Target, the GRAM domain of sterol 3-beta-glucosyltransferase from Aspergillus oryzae: RFRAHFALPSTERLQATYYAYLHRVLPLYGKIYISQKKLCFRSLIPGTRTKLILPLKDIENVEKEKGFRFGYQGLVIIIRGHEELFFEFNTADARDDCAVTVHQ

Starting design, an antibody Fv: VH: EVQLVQSGAEVKKPGSSVKVSCKASGGTFRLSAISWVRQAPGQGLEWMGVIAPSYGEKDYAQKFQGRVTITADESTSTAYMELSSLRSEDTAVYYCARSDRPYRPELLAYWGQGTLVTVSS VL: NFMLTQPHSVSESPGKTVTISCTRSSGSIDTFIVQWYQQRPGSAPTTVIYRDNKRLSGVPDRFSGSIDSSSNSASLTISGLKTEDEADYYCQSLKMPPIGVVFGGGTKLTVL

A model of the two together, with the target as the first chain:
């Protein structure tokens, strides 16, 4: 369950989930979870254990960008302190919905 | 204000190795990607590989796979490129170049001054 | 694997406009970001256009970049040519992961 994956309190309510690739140099397929206060990601690649938890308040901006494959669309999460995360979605609809949900 | 300062020119014999350094100042080293690009005399630019230091993630051009090793030291804000089994055709100027977006290593915004490596008998 | 083909050289008079093409041999030019670099003789390259059509800070607005989907190519356009624009120009694009950065062969611009 969402809370168990990220050791979050029972009061943290899940708002949406998205399948996406988290890109650094190499792509990592996984699942984004957006709650009222957090953006979380965990890898779904067998043998990997990558997880991240990002407080929504630390997000300075989001930007739309090209993906790495035809039809795929990117979303840049700009974090206070100038760190950026890049998520790639297989459709523009999923990318746009995620962007709206992060702004809420 | 971002600067990339590379180590000095080197003269090497065939079969040996060279390790070129690239010290970054300004910006945030751990949040960047450092690429290595070479240019043989009178020739164009050739990408060799990239490292994103904060995650230790790296990738190499297929041509150099097995001969190149790219590393980074966050404590000194320095990237390194080591090329082994040198041949005369490896004579080139070697550049480091920096992207402030590790997920977009192709966004090379800043370049080092270049390091001439001459491979001769 | 793909190639980026540029003309070997172009020339034009001061004050005129030149366009340098960069044609991608396979895969769509639209899918990947195109960059443009300037290299004056004896110097390291510098970035002039990033993300297809954006100028890096300090680059004069007479430099512009564009994408033409129908010819599968990118273009660097320099208007109001100055003698200081005489340099080699390289386009660059990306191949699919694992990430591979590919440069065009380069174009020598002569300002006559």
């Amino acid at each position: 369950r969402f809370r168990a994956h990220f050791a979050l309190p029972s009061t943290e309510r899940l708002q949406a989930t998205y399948y996406a690739y988290l890109h650094r140099v190499l792509p990592l397929y996984g699942k984004i979870y957006i709650s009222q206060k957090k953006l979380c990601f965990r890898s779904l690649i067998p043998g990997t254990r990558t997880k991240l938890i990002l407080p929504l308040k630390d997000i300075e901006n989001v930007e739309k960008e090209k993906g790495f494959r035809f039809g795929y669309q990117g979303l840049v999460i700009i974090i206070r302190g100038h760190e950026e995360l890049f998520f790639e979605f297989n459709t523009a609809d999923a990318r746009d919905d995620c962007a709206v949900t992060v702004h809420q | 204000e971002v600067q990339l300062v590379q180590s000095g020119a080197e003269v090497k014999k065939p079969g040996s190795s060279v390790k070129v350094s690239c010290k970054a100042s300004g910006g945030t080293f751990r949040l960047s990607a450092i690429s290595w690009v070479r240019q043989a005399p009178g020739q164009g630019l050739e990408w060799m590989g990239v490292i994103a230091p904060s995650y230790g993630e790296k990738d190499y051009a297929q041509k150099f796979q097995g001969r190149v090793t790219i590393t980074a030291d966050e404590s000194t804000s320095t990237a390194y490129m080591e090329l082994s089994s040198l041949r005369s055709e490896d004579t080139a100027v070697y550049y480091c170049a920096r992207s402030d977006r590790p997920y977009r290593p192709e966004l090379l915004a800043y370049w080092g001054q270049g390091t001439l490596v001459t491979v001769s008998s | 694997n793909f190639m980026l083909t540029q003309p070997h050289s172009v020339s034009e008079s001061p004050g005129k406009t030149v366009t340098i093409s960069c044609t991608r041999s396979s895969g769509s030019i639209d899918t990947f970001i195109v960059q443009w670099y300037q290299q004056r003789p004896g110097s390291a390259p510098t970035t002039v256009i990033y993300r297809d059509n954006k100028r890096l800070s300090g680059v004069p607005d007479r430099f512009s970049g564009s994408i033409d989907s129908s010819s599968n190519s990118a273009s660097l356009t320099i208007s109001g040519l100055k003698t200081e624009d005489e340099a080699d120009y390289y386009c660059q694009s990306l191949k699919m992961p694992p990430i591979g950065v590919v440069f065009g062969g380069g174009t020598k611009l002569t300002v006559l």

The site on the target comprises strand residues H23, E65, K66, V76, E83, E84 and F86, and two loop segments, R24 to L26 and G67 to F70. The heavy-chain loops meet R24, E83, E84 and their neighbors, the light-chain loops meet the stretch from E65 to R69, and CDR-H3 reaches both areas. Numbering is sequential along each chain and follows no antibody scheme. All structures and effects come from comparing computer predictions of the interface; none is measured.

## Trial 1: heavy-chain S54K and light-chain T31I

In the starting design, the first reference, heavy-chain S54 in CDR-H2 has no stable contact with the target, and light-chain T31 in CDR-L1 rests against target R69. With both substitutions, the antibody is more likely to bind, by the model, and becomes the reference. K54 forms a salt bridge with target E83, and I31 packs against target F68, R69 and F70, although heavy-chain Y103 loses its packing on target R24. Either the charge pair or the wider nonpolar contact could account for the gain.

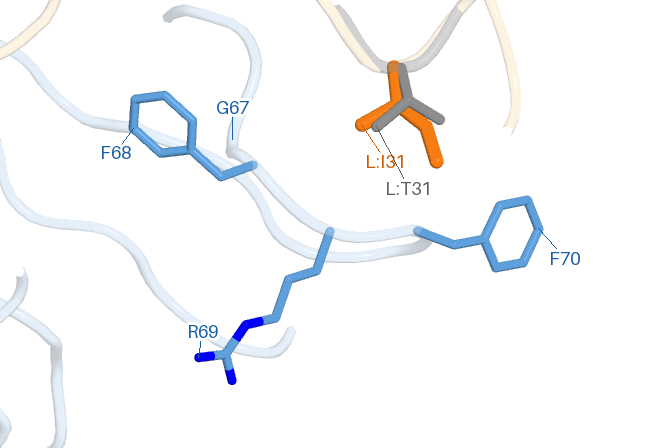
Light-chain T31I, with the old side chain in gray, the new one in orange and target residues G67 to F70 in blue. Only one of the repeated predictions is pictured each time, with dashes for its possible hydrogen bonds; a bond that most other predictions lack is treated as absent in the text.

## Trial 2: heavy-chain R104N

R104 in CDR-H3 forms a salt bridge with target E65, hydrogen-bonds to the backbone of target K66 and lies against target F68. Replacing it with asparagine is computed to be strongly unfavorable. No reliable binding geometry emerges, plausibly because a short, neutral amide supplies neither the charge nor the reach of arginine.

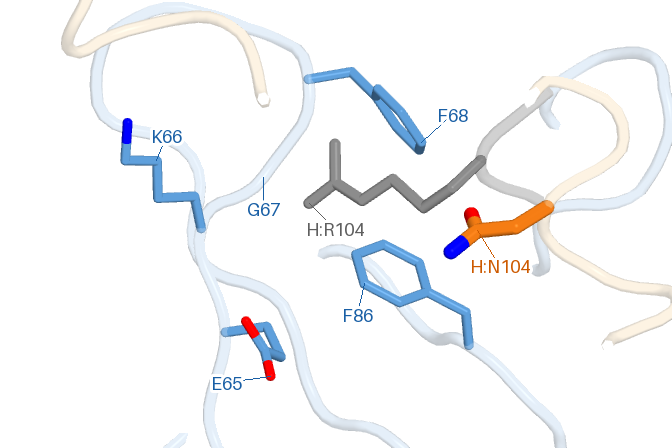
Heavy-chain R104N beside target E65, K66 and F68.

## Trial 3: heavy-chain R104W and light-chain R51E

Heavy-chain R104 and light-chain R51, in CDR-L2, each form a salt bridge with target E65. By the model, the double variant is far less likely to bind, and its placement is uncertain. Removing both positive charges and putting an acid near E65 probably turns attraction into repulsion, though the share of each substitution is unknown.

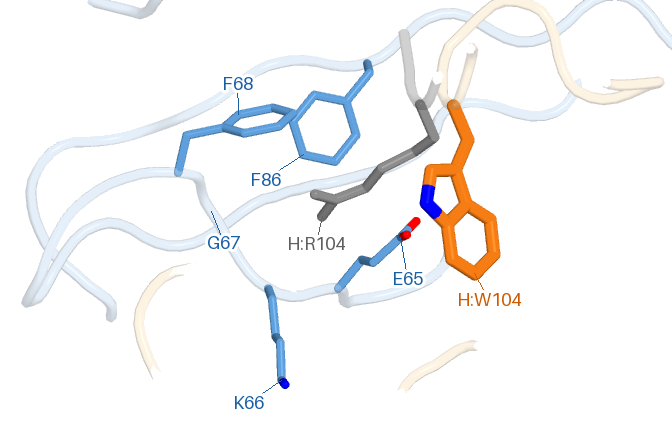
Heavy-chain R104W laid onto the reference pose, with target E65, K66 and F68.

## Trial 4: heavy-chain R104H

Histidine takes the place of the arginine that spans target E65, K66 and F68. The change is computed to be highly unfavorable and leaves no dependable pose. Histidine can donate hydrogen bonds, but it is shorter and mostly uncharged at neutral pH, which likely makes it a poor partner for E65.

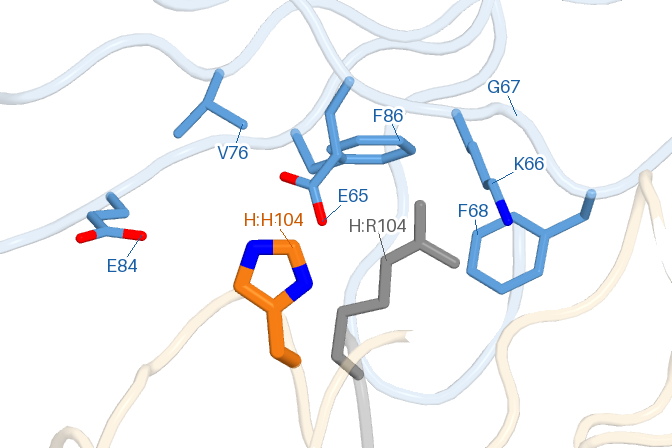
Heavy-chain R104H superimposed on the reference pose, near target E65, K66, F68 and F86.

## Trial 5: heavy-chain L31I

L31 in CDR-H1, which packs against target E83, is exchanged for its isomer isoleucine. The model rates this variant much less likely to bind and cannot place it with confidence. Branching closer to the backbone might disturb the loop, but the contacts do not explain so large an effect.

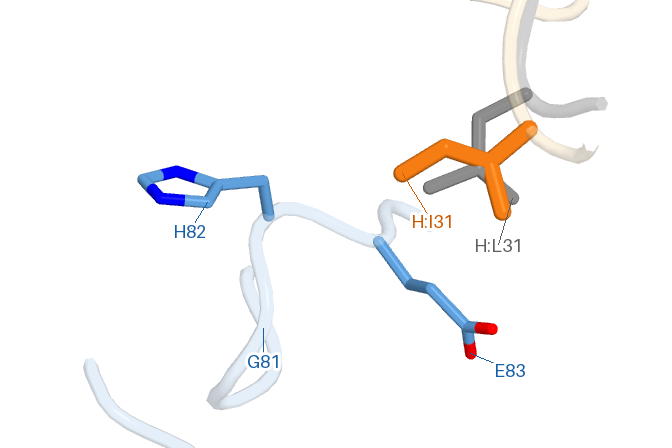
Heavy-chain L31I next to target G81, H82 and E83.

## Trial 6: heavy-chain Y103R

Y103 in CDR-H3 sits against target H23, V76 and F86 and hydrogen-bonds to target E84. Arginine here is computed to be strongly unfavorable, and the complex is poorly defined. Although arginine could in principle pair with E84, its flexible, charged side chain probably cannot replace a flat ring on this largely nonpolar patch.

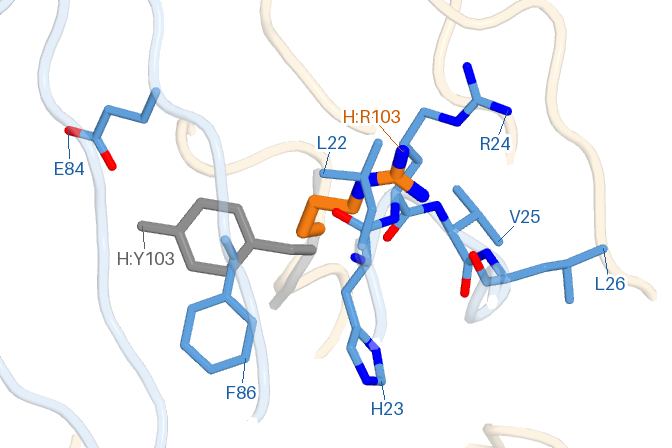
Heavy-chain Y103R laid onto the reference pose, with target H23, R24, E84 and F86.

## Trial 7: heavy-chain E57I

E57 in CDR-H2 packs against target R24 and V25, forms a salt bridge with R24 and hydrogen-bonds to the target backbone at V25 and L26. With isoleucine, binding is far less likely by the model, and no trustworthy pose is found. A hydrocarbon side chain can neither balance the charge nor accept hydrogen bonds, so the hold on this loop is presumably lost.

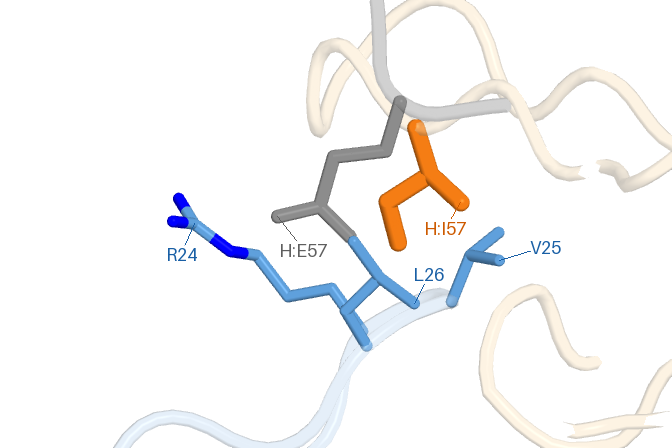
Heavy-chain E57I overlaid on the reference pose, beside target R24, V25 and L26.

## Trial 8: heavy-chain Y103M

Methionine replaces the tyrosine that contacts target H23, V76, E84 and F86. This substitution is computed to be very unfavorable, with no reliable geometry to inspect. Taken with Y103R, it suggests that neither length nor hydrophobicity suffices, and that the site needs the ring, its hydroxyl or both.

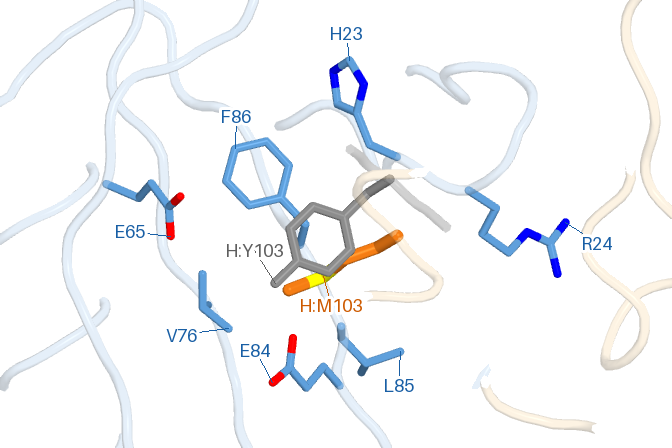
Heavy-chain Y103M among target H23, V76, E84 and F86.

## Trial 9: light-chain I33Y

I33 in CDR-L1 only grazes target E65 and K66. The tyrosine variant is more likely to bind, by the model, and is carried forward as the reference. Y33 packs against both residues and hydrogen-bonds to E65, so its greater reach probably fills a gap at the interface. Elsewhere, heavy-chain A52 takes over from heavy-chain E57 in packing against target V25, heavy-chain R104 loses its salt bridge with target E65, and light-chain M96 loses contact with target R69.

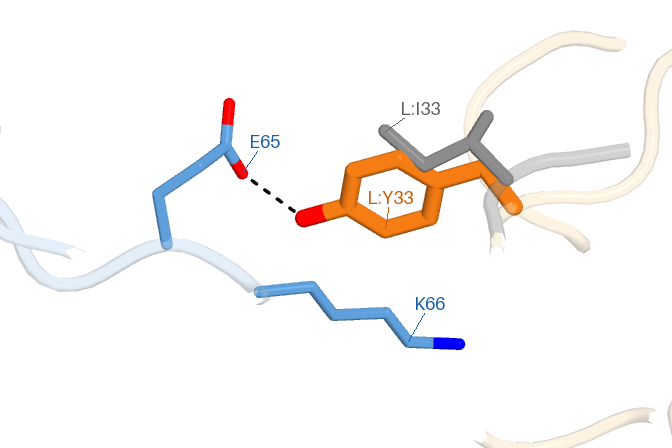
Light-chain I33Y with target E65 and K66.

## Trial 10: light-chain F32R

F32 in CDR-L1 lies against target F68. Arginine at this position is computed to be strongly unfavorable. R32 keeps that contact and hydrogen-bonds to the target backbone at K66 and G67, but the pose shifts. Some contacts appear, including a salt bridge from heavy-chain R101 to target E63, while heavy-chain Y103 leaves target H23, heavy-chain A52 leaves target V25, and heavy-chain E57 loses its bond to target L26. The local gains seem to come at the expense of the heavy-chain fit.

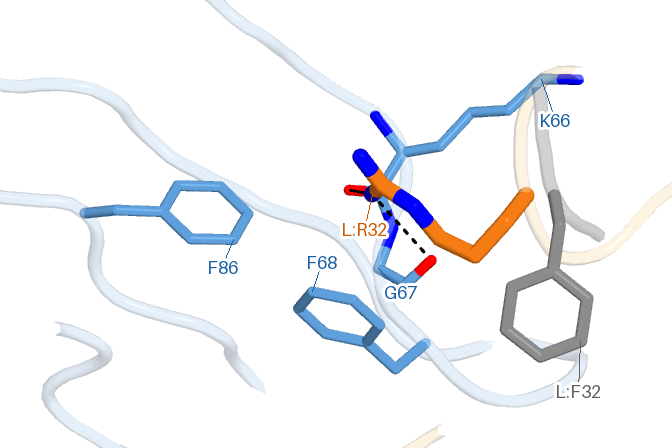
Light-chain F32R near target K66, G67 and F68.

## Trial 11: heavy-chain R104T and light-chain F32D

Both original residues touch target F68, and R104 also packs against target E65 and bonds to the backbone of target K66. The pair of substitutions makes binding much less likely, by the model, and leaves the pose unresolved. The earlier R104 variants suggest that losing arginine is enough to explain this, so little can be inferred about D32.

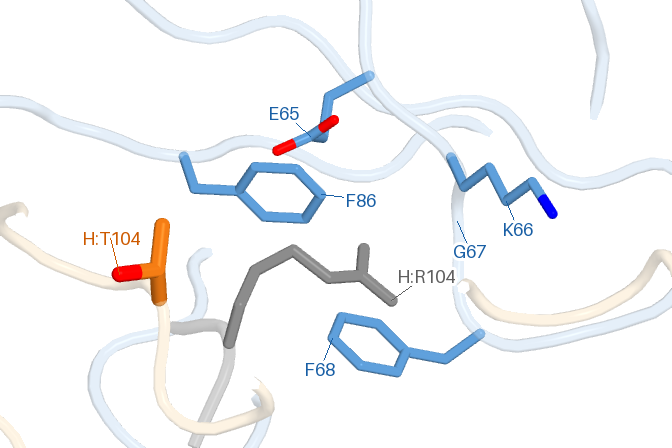
Heavy-chain R104T laid onto the reference pose, with target E65, K66 and F68.

## Trial 12: light-chain F32W

The phenylalanine against target F68 becomes the larger tryptophan. The effect is computed to be about neutral, and the reference is unchanged. W32 keeps the packing and adds a hydrogen bond to the F68 backbone. Target E65 regains its salt bridge with heavy-chain R104 but loses its hydrogen bond with light-chain Y33, so gains and losses may cancel.

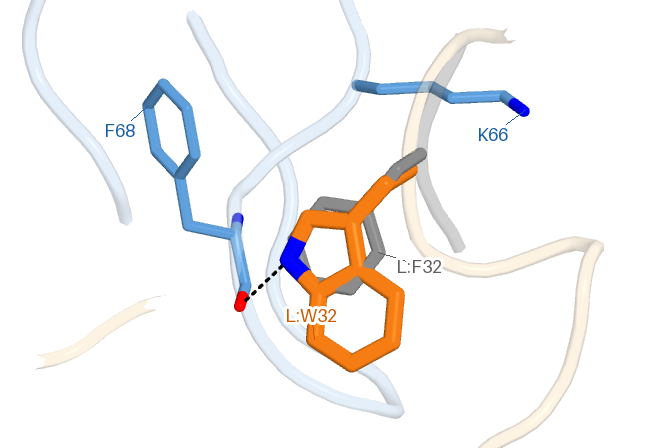
Light-chain F32W beside target K66 and F68.

## Trial 13: heavy-chain R104V

Valine replaces the arginine that lies along target E65 and F68 and bonds to the backbone of target K66. By the model, the variant is far less likely to bind. Its contacts cannot be assigned reliably, but a short, nonpolar side chain presumably fails to span these residues and offers no hydrogen bond donor.

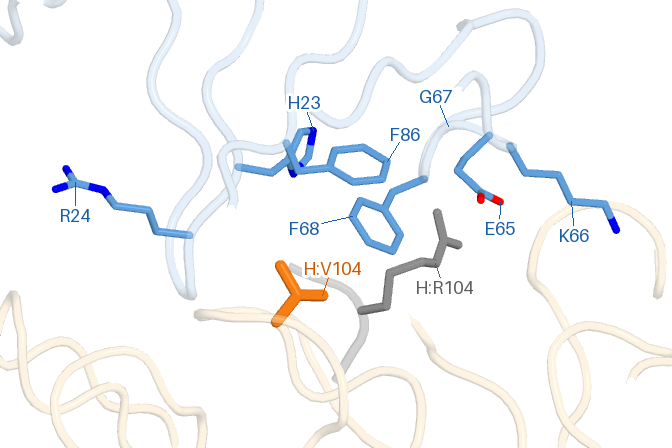
Heavy-chain R104V with target E65, K66, F68 and F86.

## Trial 14: light-chain I31S and F32E

I31 covers target F68, R69 and F70, while F32 touches F68. The double variant is about as likely to bind as the reference, by the model, and is not retained. S31 contacts target F70 and hydrogen-bonds to its backbone, and E32 packs against F68 while its own backbone bonds to target K66. Light-chain S28 also reaches F70. Target E65 gains a salt bridge with heavy-chain R104 in place of packing, and loses its contacts with light-chain Y33. New polar contacts appear to offset the lost nonpolar ones.

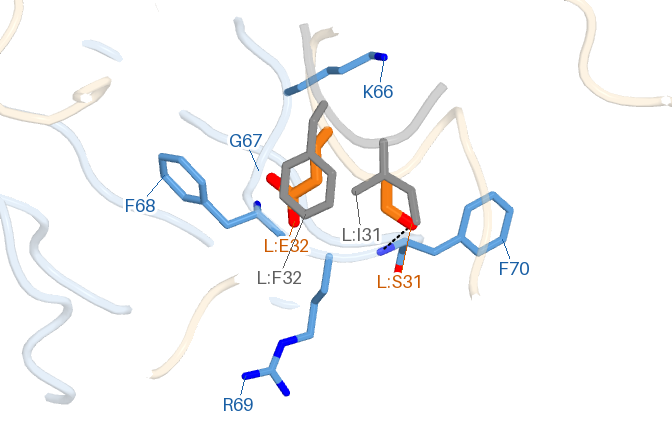
Light-chain I31S and F32E along target residues K66 to F70.

## Trial 15: heavy-chain A52L and R104N

A52 in CDR-H2 touches target V25, and R104 contacts target E65, K66 and F68. Together the substitutions are computed to be highly unfavorable, and no convincing pose results. R104N alone carries a large penalty in trial 2, so the effect of a bulkier residue at position 52 remains unknown.

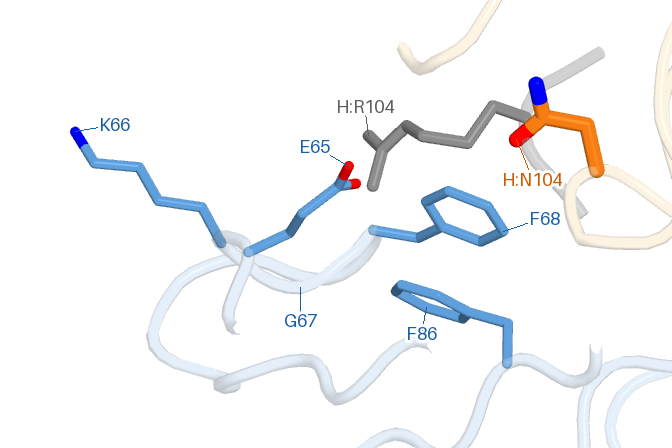
Heavy-chain R104N near target E65, K66, G67 and F68.

## Trial 16: light-chain F32N

A small amide replaces the ring that rests on target F68. The substitution is computed to be favorable, and this variant becomes the reference. N32 gives up the packing and hydrogen-bonds to the F68 backbone. At target E65, heavy-chain R104 trades packing for a salt bridge, and light-chain Y33 loses its hydrogen bond. Tryptophan produces similar bonding without a gain, so the smaller size of asparagine may matter, though the contacts do not settle this.

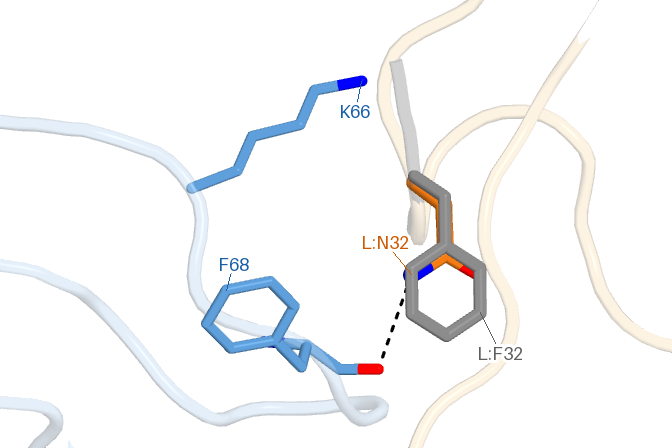
Light-chain F32N with target K66 and F68.

## Trial 17: heavy-chain L31S

In the current reference, L31 makes only marginal contact with target E83. Serine leaves the modelled likelihood of binding essentially unchanged, and leucine is kept. S31 has no persistent target contact, which suggests that the leucine contact contributes little and that the L31I penalty has some other cause.

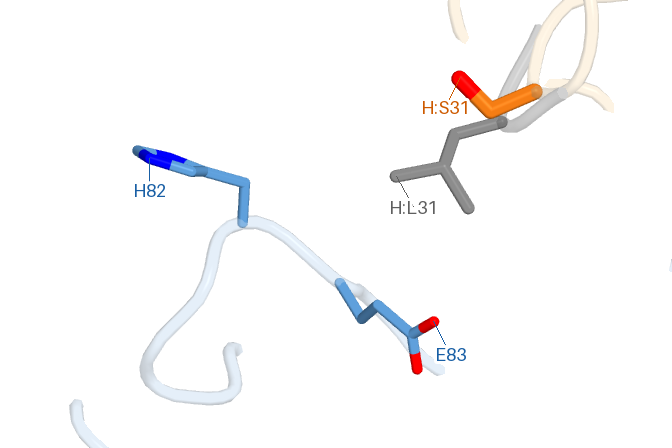
Heavy-chain L31S next to target H82 and E83.

## Trial 18: heavy-chain K54L and E106D

K54 forms a salt bridge with target E83, while E106 in CDR-H3 just brushes target F68. The combination is computed to be strongly unfavorable, and the reference stands. L54 scarcely reaches E83, and D106 has no stable target contact. Heavy-chain R104 loses its salt bridge with target E65, although light-chain I99 gains contact with target L26. The lost charge pairs are a likely cause, but neither substitution is tested alone.

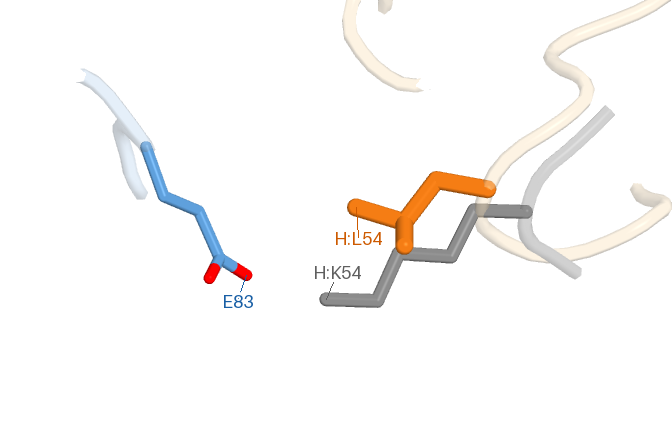
Heavy-chain K54L beside target E83.

## The resulting design

The best design overall is that of trial 16, which carries heavy-chain S54K and light-chain T31I, F32N and I33Y. By the model, it is far more likely to bind than the starting design, and its interface is predicted with confidence.

Its sequence: VH: EVQLVQSGAEVKKPGSSVKVSCKASGGTFRLSAISWVRQAPGQGLEWMGVIAPKYGEKDYAQKFQGRVTITADESTSTAYMELSSLRSEDTAVYYCARSDRPYRPELLAYWGQGTLVTVSS VL: NFMLTQPHSVSESPGKTVTISCTRSSGSIDINYVQWYQQRPGSAPTTVIYRDNKRLSGVPDRFSGSIDSSSNSASLTISGLKTEDEADYYCQSLKMPPIGVVFGGGTKLTVL

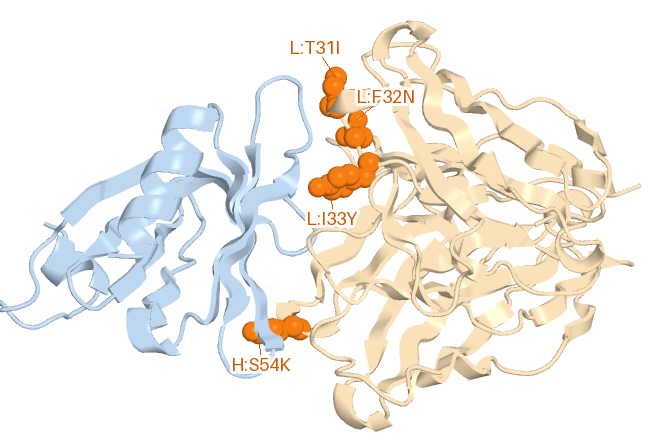
The whole final complex, with the target in pale blue, the antibody in pale orange and the side chains that differ from the start as orange spheres.

## What the predictions favor

The predictions favor an interface built on three heavy-chain residues. R104 supplies a long, positive side chain for target E65, the K66 backbone and F68. Y103 sets a ring against target H23, V76 and F86 and hydrogen-bonds to target E84. E57 offers a carboxylate to target R24 and the backbone of V25 and L26. Complementary charges surround this core: heavy-chain K54 and R101 face target E83 and E84, and light-chain R51 and D52 face target E65 and K66.

Light-chain CDR-L1 has more room for variation. The predictions favor tyrosine at position 33, against target E65 and K66, and asparagine at position 32, bonded to the backbone of target F68. Isoleucine at position 31 covers target R69 and F70, although it is only ever changed alongside another residue.

The predictions argue against replacing heavy-chain R104, Y103 or E57, and against arginine at light-chain position 32, which adds hydrogen bonds but shifts the pose. They also disfavor heavy-chain K54L combined with E106D, and isoleucine at heavy-chain position 31, where leucine and serine are both tolerated.